A binder for this site on the YkgJ family cysteine cluster protein of Desulfobacca acetoxidans faces a mixed chemical surface. Aliphatic and aromatic side chains from several helices and loops lie among charged and polar groups, so the binder has to cover nonpolar surface without stranding those groups away from water or a partner.

Target sequence: MPPWLEIDEELAAKVKNLVAEALHSTPAPSPAVALEVTRQILQLADRIIEEFETVHALPHPIVCQAGCSFCCHNQVQLTPPEAFLLGYMLQSYASPEKQQAVTEMVIREAGRKRGQTPARLAAGRKANPCPLLLGDRCGLYPWRPLMCRAMHSFDAAHCRSSLERGDLAADACYLHRHVFAVSLSKGLQEGFRVLGCRPATLEMSQALEVVLTEPDALSRWLRGKEVFRPQGE

Starting minibinder, 77 residues: MKYLDFDSDSSLYKEIIKSLSKNEKSISFIAKLQNIYPKDFFKIYKRFEKKNVKTFGDFAVKLIELAKKNPKFKKLL

Folding the sequences together gives this model.
Amino acid sequence: MPPWLEIDEELAAKVKNLVAEALHSTPAPSPAVALEVTRQILQLADRIIEEFETVHALPHPIVCQAGCSFCCHNQVQLTPPEAFLLGYMLQSYASPEKQQAVTEMVIREAGRKRGQTPARLAAGRKANPCPLLLGDRCGLYPWRPLMCRAMHSFDAAHCRSSLERGDLAADACYLHRHVFAVSLSKGLQEGFRVLGCRPATLEMSQALEVVLTEPDALSRWLRGKEVFRPQGE
Amino acid sequence: MKYLDFDSDSSLYKEIIKSLSKNEKSISFIAKLQNIYPKDFFKIYKRFEKKNVKTFGDFAVKLIELAKKNPKFKKLL
């Protein structure tokens, strides 16, 4: 699927304006405001997806349910505000022991993924679940990134087979979840960019490594500092 | 923390929903076409991409026009 097919530019522009207006603050948005704006954009995504699926009959029902974790082995890309929200929620709701265990897994995964091709990362998926996966359920499910909301299937057997083969899974899904998630992600990031925050498309484990291990990363990012290194270094 | 108003009656929420409604029919049609006629969908978007279609909105307009001329696709509208 070409990338431009997944972006509704008018929707992204509306979201950009909404985010920029909510973040309007001098000299910079507070961390609390930034996190709450991000959380509400995730809530908007859920509401839009639910309303669309209520109104439109899909040829096959989406079969994703609690206990299905095949896509928790996929490579996840996200934006800085999404990464900061995940780090904040981990630190707010997990015990110190769980925070340490997740941080160690994040560091290991960030190191493993650095410099790897998409094909090699896909081949390694089976052995390398998301650091936030607890058994067969996401430990931070309400705050999962927009890409995790986009990932879905109407054929669980396809998801399982793709994971077993270690290929790049792309079939048995609908466009609408991707359009909504990608458009909201673009709008969210562009809204922060209006306020001077540096945009990025980040690999989740590498982003979380920064968020969980570098002091004052959110405050520095909100003041326009470069916090995330370009990928491929 | 109440910085965004997601009340169903708020003006900002209504603007977002109206934007979705503009393209909602096209998104619904594409979901059906991609699932029911995946080979046809692949050929169509490759043809439009070759003709320098590079935005979702332009593709959606052209795809709906194409579908109206083909009884097989028209019934999915």

The starting binder meets the target mainly through an N-terminal loop and a long first helix, while helices 2 and 3 lie against the target's N-terminal segment. All structures and binding effects described here are model predictions, and experiments might show something different. Each variant is made from, and compared with, the best design so far, called the reference.

## Variant 1: S8K

Binder Ser8, in the N-terminal loop, only grazes target Arg47. With lysine there, the variant outperforms the starting design in silico and becomes the reference. Lys8 makes equally little contact. Elsewhere, binder Phe6 gains packing against target Ile41, and binder Ser19 loses a hydrogen bond to the backbone of target Leu11. These contacts do not clearly explain the gain.

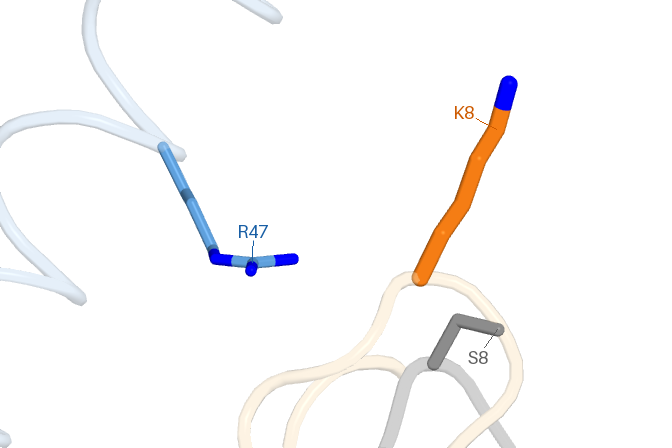
S8K beside target Arg47, with the old side chain in gray, the new one in orange and the target residue in blue. In every panel, a dashed line is a polar contact in that particular model; only those that persist from model to model count as bonds in the text.

## Variant 2: I17Y+F56Y

Binder Ile17 in helix 1 brushes target Ile48 and Glu51, while binder Phe56 in helix 3 rests on target Leu5. The variant ranks lower, and the reference stays. It cannot be placed reliably on the target. Added bulk or a poorly accommodated hydroxyl may be responsible, but neither swap can be singled out.

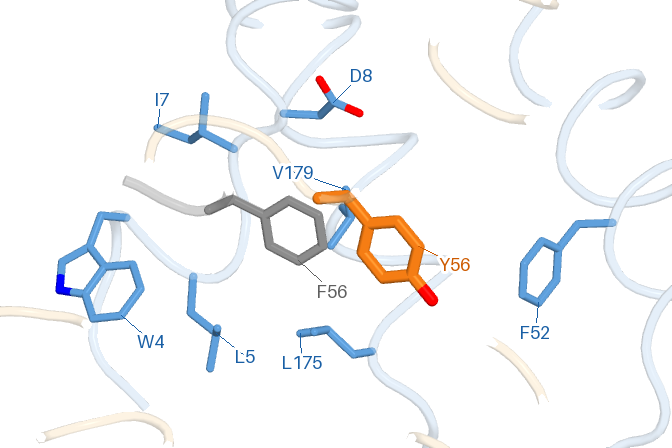
F56Y laid onto the earlier pose, among target residues including Trp4, Leu5 and Ile7.

## Variant 3: I30R

In helix 1, binder Ile30 lies against target Leu175. Arginine is expected to reduce affinity sharply and is not kept. No dependable pose emerges, though a long, charged side chain is plausibly a poor partner for leucine.

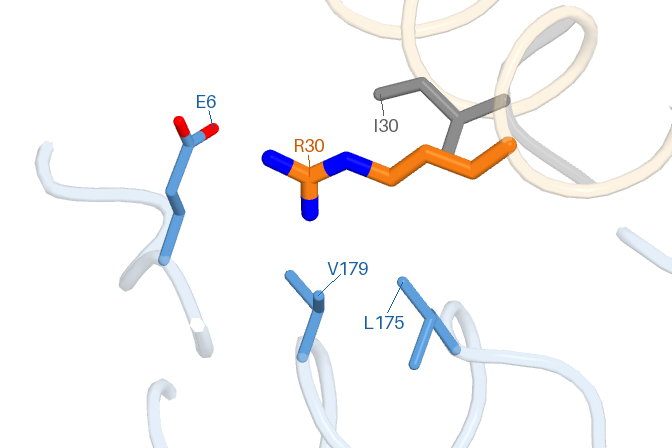
I30R with target Glu6, Leu175 and Val179.

## Variant 4: Y3K+F6Y

Both swaps fall in the binder's N-terminal loop. Tyr3 lightly contacts target Ala22, and Phe6 sits against target Gln40, Ile41 and Leu44, with a backbone hydrogen bond to Arg47. The pair ranks far lower and is dropped. With the binding geometry uncertain, the cost could lie in the lost ring at position 3, the added hydroxyl at position 6, or both.

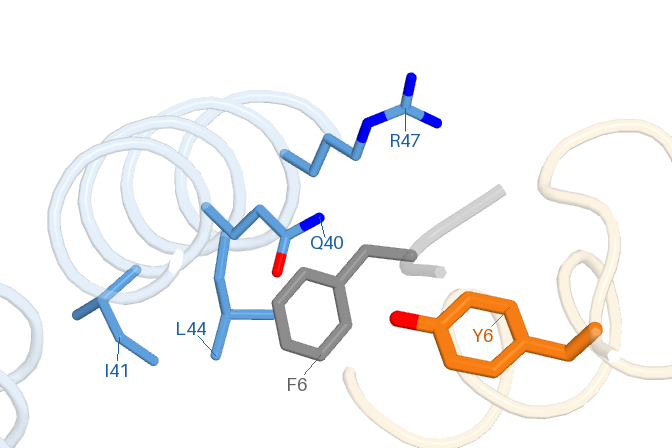
F6Y laid onto the earlier pose, with target Gln40, Ile41, Leu44 and Arg47.

## Variant 5: V53P

Binder Val53, in the loop between helices 2 and 3, leans on target Trp4. The proline variant underperforms badly in silico, leaving the reference in place. It has no reliable pose, but proline restricts the backbone and may distort the connection between these helices.

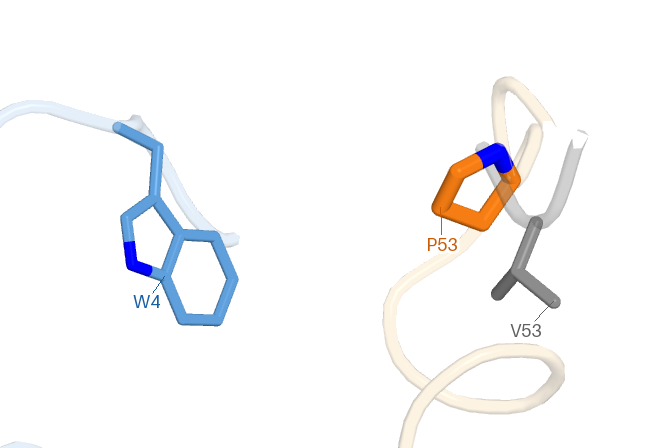
V53P beside target Trp4.

## Variant 6: E49Q

Binder Glu49 in helix 2 makes only glancing contact with target Pro2 and Trp4. Glutamine ranks far lower and is discarded. The complex cannot be modelled with confidence. Because the swap preserves size, loss of the negative charge may matter, although the sparse contacts do not explain so large an effect.

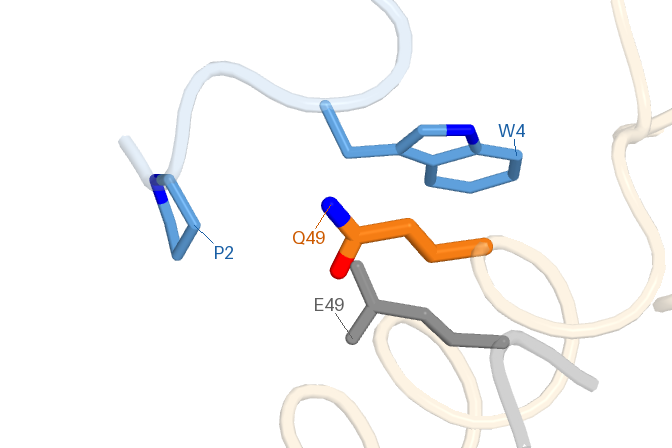
E49Q with target Pro2 and Trp4.

## Variant 7: N35V

Late in helix 1, binder Asn35 touches target Pro59, Phe154 and Tyr174 and hydrogen bonds to His60. Valine is expected to enhance affinity greatly, and this variant becomes the reference. Val35 keeps the contacts with the target's Phe154 and Tyr174 but gives up the hydrogen bond, while neighbouring binder Gln34 gains one to the backbone of target Cys173. A compact nonpolar group probably suits this aromatic patch better than an amide, which is costly to remove from water.

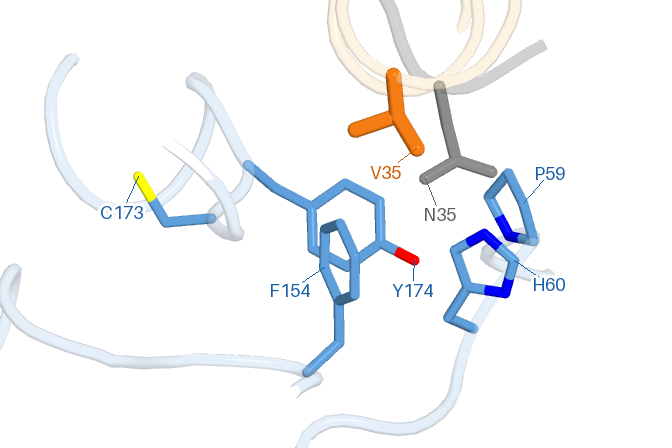
N35V among target Pro59, His60, Phe154, Cys173 and Tyr174.

## Variant 8: L12N+I17M

In helix 1, binder Leu12 contacts target Leu18, and binder Ile17 now has no persistent partner. Together the swaps rank higher, and both are carried forward. Asn12 scarcely reaches target Leu18, whereas Met17 lies against target Glu51. Binder Phe6 picks up contact with Leu18, and binder Asp7 forms a salt bridge with target Arg47. Methionine's reach and the new loop contacts may outweigh the lost packing, but the credit cannot be divided between the swaps.

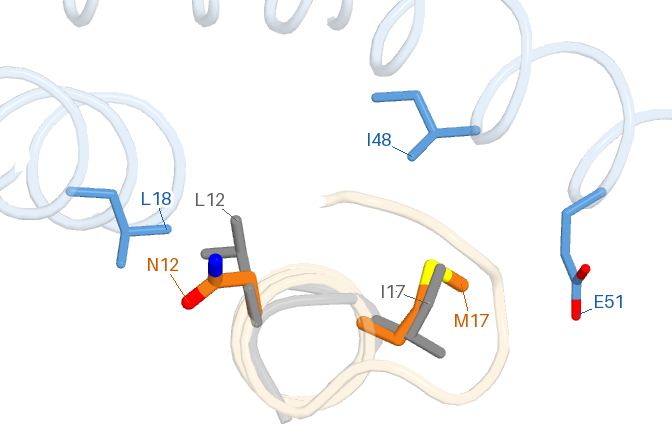
L12N+I17M with target Leu18, Ile48 and Glu51.

## Variant 9: I16K

Binder Ile16 in helix 1 nestles among target Leu11, Lys14, Leu18 and Leu44. Lysine underperforms by a wide margin in silico and is rejected. Lys16 retains contact with target Leu18 and forms a salt bridge with Glu21, but the pose shifts and binder Phe6 loses much of its packing. The charge probably cannot settle among the leucines, and the new ion pair seems poor compensation.

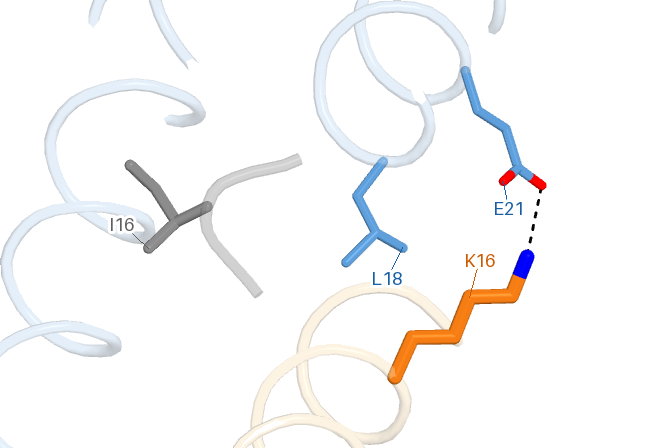
I16K with target Leu18 and Glu21, the old binder laid onto the new pose.

## Variant 10: I27L

Binder Ile27 in helix 1 meets target Phe52, His176 and Phe180. Its isomer leucine ranks higher, giving a new reference. Leu27 keeps those partners and adds target Leu175. Farther away, binder Tyr3 reaches target Thr26 and binder Glu49 hydrogen bonds to target Trp4. Branching farther from the backbone may fit this largely aromatic surface better, and leucine also tends to favor a helix.

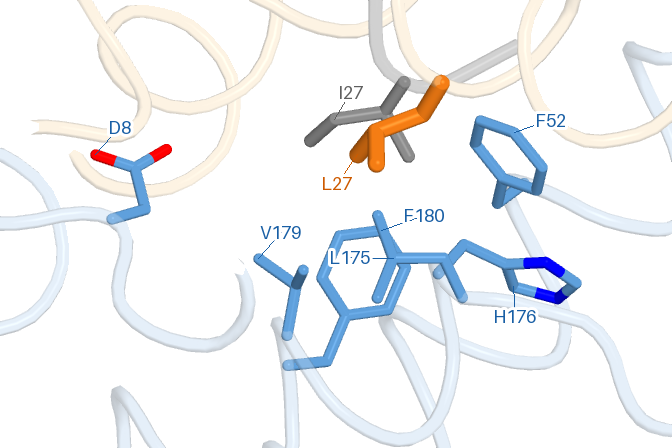
I27L among target residues including Phe52, Leu175, His176 and Phe180.

## Variant 11: S28A+N52G

Binder Ser28 in helix 1 touches and hydrogen bonds to target His56, while binder Asn52, in a loop, has no lasting target contact. Predicted affinity is essentially unchanged, so the reference stands. Ala28 still touches target His56, and binder Glu24 now packs against that ring too. The serine's hydrogen bond appears dispensable, at least in this pairing.

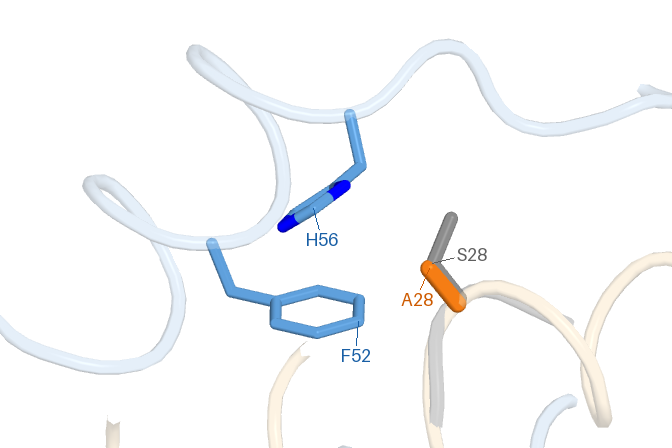
S28A with target Phe52 and His56.

## Variant 12: F56L

Binder Phe56 in helix 3 rests on target Leu5. Leucine performs about equally in silico and is not adopted. Leu56 contacts target Leu5, Ile7, Asp8 and Val179. The aromatic ring thus seems unnecessary, and a wider set of neighbours need not mean better predicted binding.

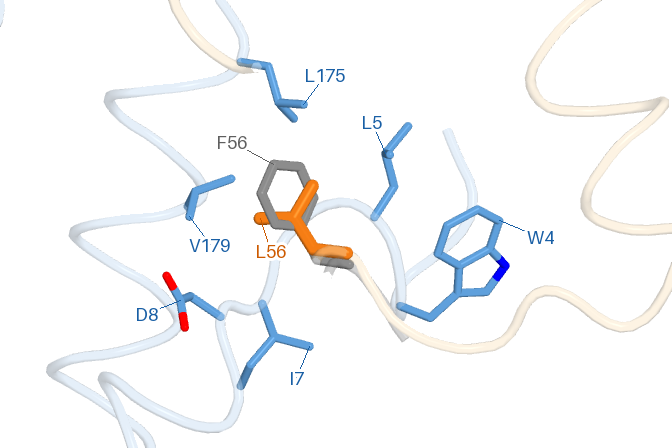
F56L among target residues including Leu5, Ile7, Asp8 and Val179.

## Variant 13: Y45V

In helix 2, binder Tyr45 covers target Met1, Pro2 and Leu5. The variant ranks about level with the reference, which is retained. Val45 reaches the same residues, suggesting that a smaller nonpolar group suffices. Binder Glu49 loses its hydrogen bond to target Trp4 with no evident net cost.

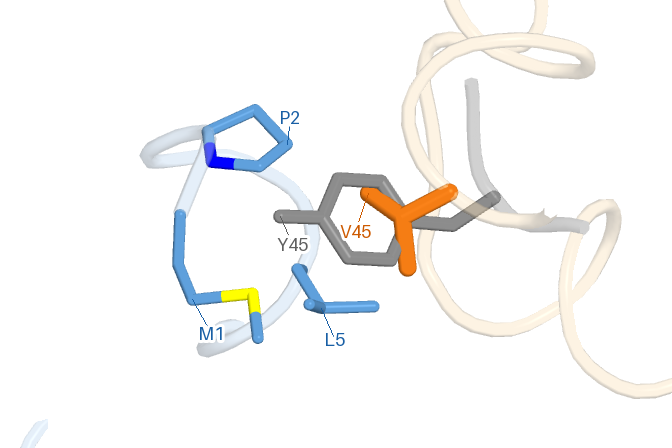
Y45V with target Met1, Pro2 and Leu5.

## Variant 14: F6L

From the N-terminal loop, binder Phe6 now contacts target Leu18, Gln40, Ile41 and Leu44, and its backbone bonds to Arg47. Leucine is expected to leave affinity much the same, and the reference holds. Leu6 keeps only the Leu44 contact and the backbone bond. Binder Tyr3 and Leu4 both gain contact with target Val37, so the loop may compensate by redistributing its packing.

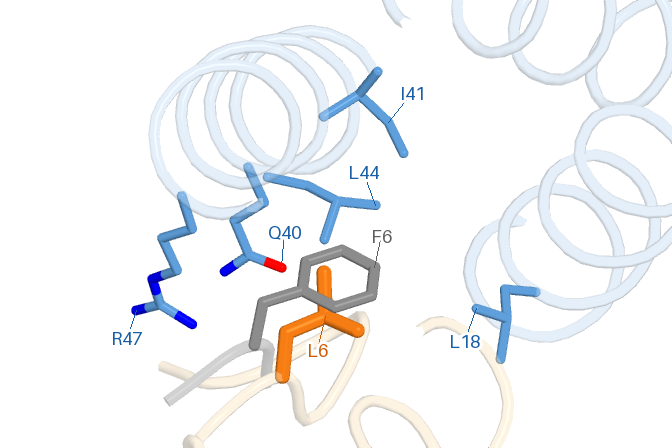
F6L with target Leu18, Gln40, Ile41, Leu44 and Arg47.

## Variant 15: E24V+Q34Y

In helix 1, binder Glu24 lies on target Phe52 and hydrogen bonds to His56. Binder Gln34 touches target Tyr174 and Leu175 and hydrogen bonds to the backbone of Cys173 and Leu175. The double swap ranks far lower and is set aside. Val24 contacts target Phe52 and His56, and Tyr34 contacts target Met1 and Leu175, but the hydrogen bonds are gone. Packing apparently fails to replace them, though this variant alone cannot apportion the loss.

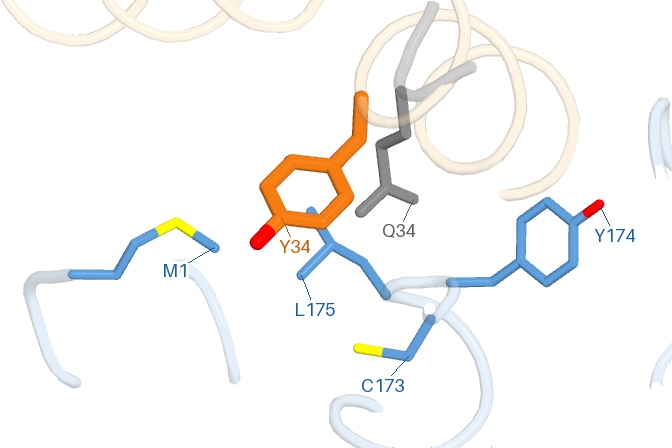
Q34Y with target Met1, Cys173, Tyr174 and Leu175.

## Variant 16: S28A+F56L

This pairing changes binder Ser28, which hydrogen bonds to target His56, and binder Phe56, which touches target Leu5. The ranking hardly moves, and neither swap is kept. Ala28 stays against target His56, while Leu56 meets target Ile7, Asp8 and Val179. Both positions seem tolerant, with no benefit from combining the swaps.

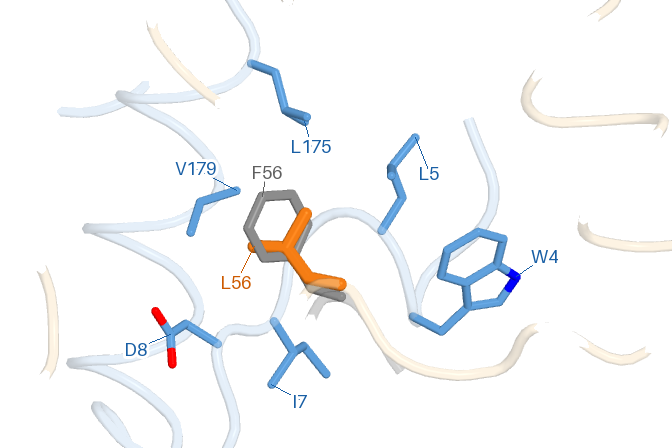
F56L with target residues including Trp4, Leu5, Ile7, Asp8 and Val179.

## Variant 17: M1L+E49M

The binder's terminal Met1 skims target Glu36, and binder Glu49 in helix 2 touches target Pro2 and hydrogen bonds to Trp4. The variant underperforms in silico and is not carried forward. Leu1 has no stable contact, and Met49 lies against target Pro2 and Trp4 without the hydrogen bond. As with E49Q, the missing negative charge is a possible cause, but M1L may contribute.

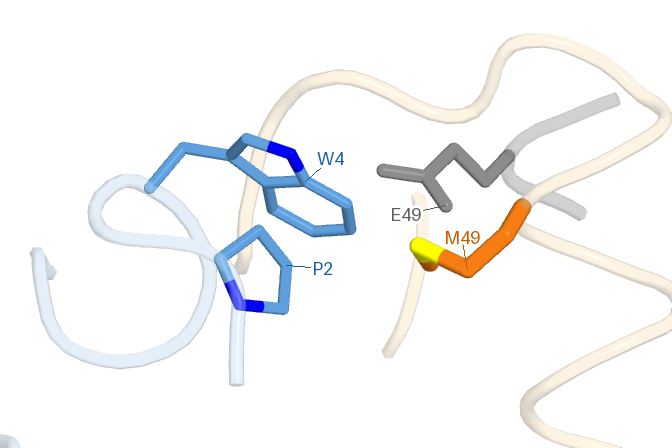
E49M with target Pro2 and Trp4.

## Variant 18: Q34Y

Binder Gln34, which hydrogen bonds to the backbone of target Cys173 and Leu175, is here replaced on its own. The swap is expected to reduce affinity, so the reference is unchanged. Tyr34 again contacts target Met1 and Leu175 without those bonds, which probably accounts for the decline. The penalty is smaller than for E24V+Q34Y, suggesting that E24V adds a cost in that pair.

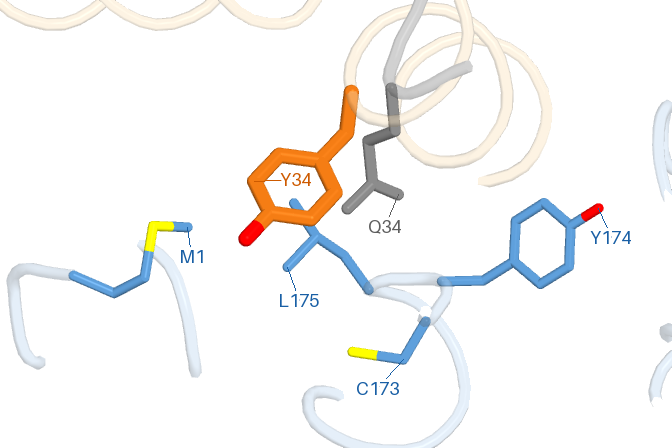
Q34Y beside target Met1, Cys173, Tyr174 and Leu175.

## The resulting design and the target's preferences

The best design is variant 10, which carries S8K+L12N+I17M+I27L+N35V. It ranks far higher than the start, and its interface is predicted with confidence.

Final sequence: MKYLDFDKDSSNYKEIMKSLSKNEKSLSFIAKLQVIYPKDFFKIYKRFEKKNVKTFGDFAVKLIELAKKNPKFKKLL

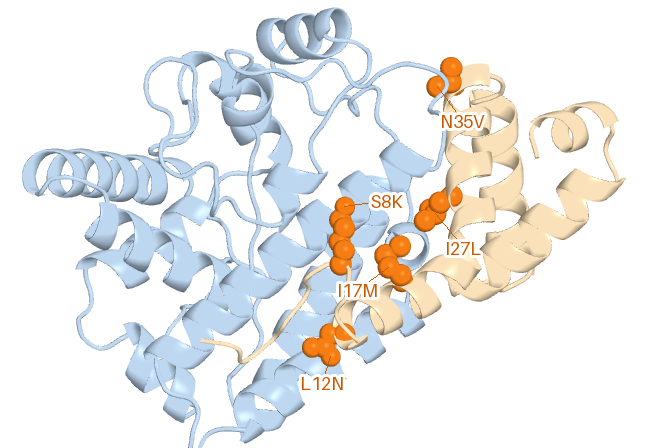
The whole final complex, with the target in pale blue, the binder in pale orange and side chains that differ from the start as orange spheres.

The predictions favor a first helix with a well-fitted nonpolar face. Binder Ile16 sits among target Leu11, Leu18 and Leu44, binder Leu27 against target Phe52 and Phe180, binder Ile30 on target Leu175, and binder Val35 on target Phe154 and Tyr174. They also favor keeping certain polar binder residues: Gln34 for the target backbone at Cys173 and Leu175, Glu49 near target Trp4, and probably Glu24 for target His56. Lys8 and the Asn12 and Met17 pair are preferred for less certain reasons.

Binder positions 6, 45 and 56 accept smaller aliphatic side chains in place of rings, and position 28 accepts alanine, all without predicted gain. The predictions argue against positive charge at positions 16 and 30, proline at 53, tyrosine at 34 and glutamine at 49, as well as the pairs Y3K+F6Y, I17Y+F56Y and M1L+E49M.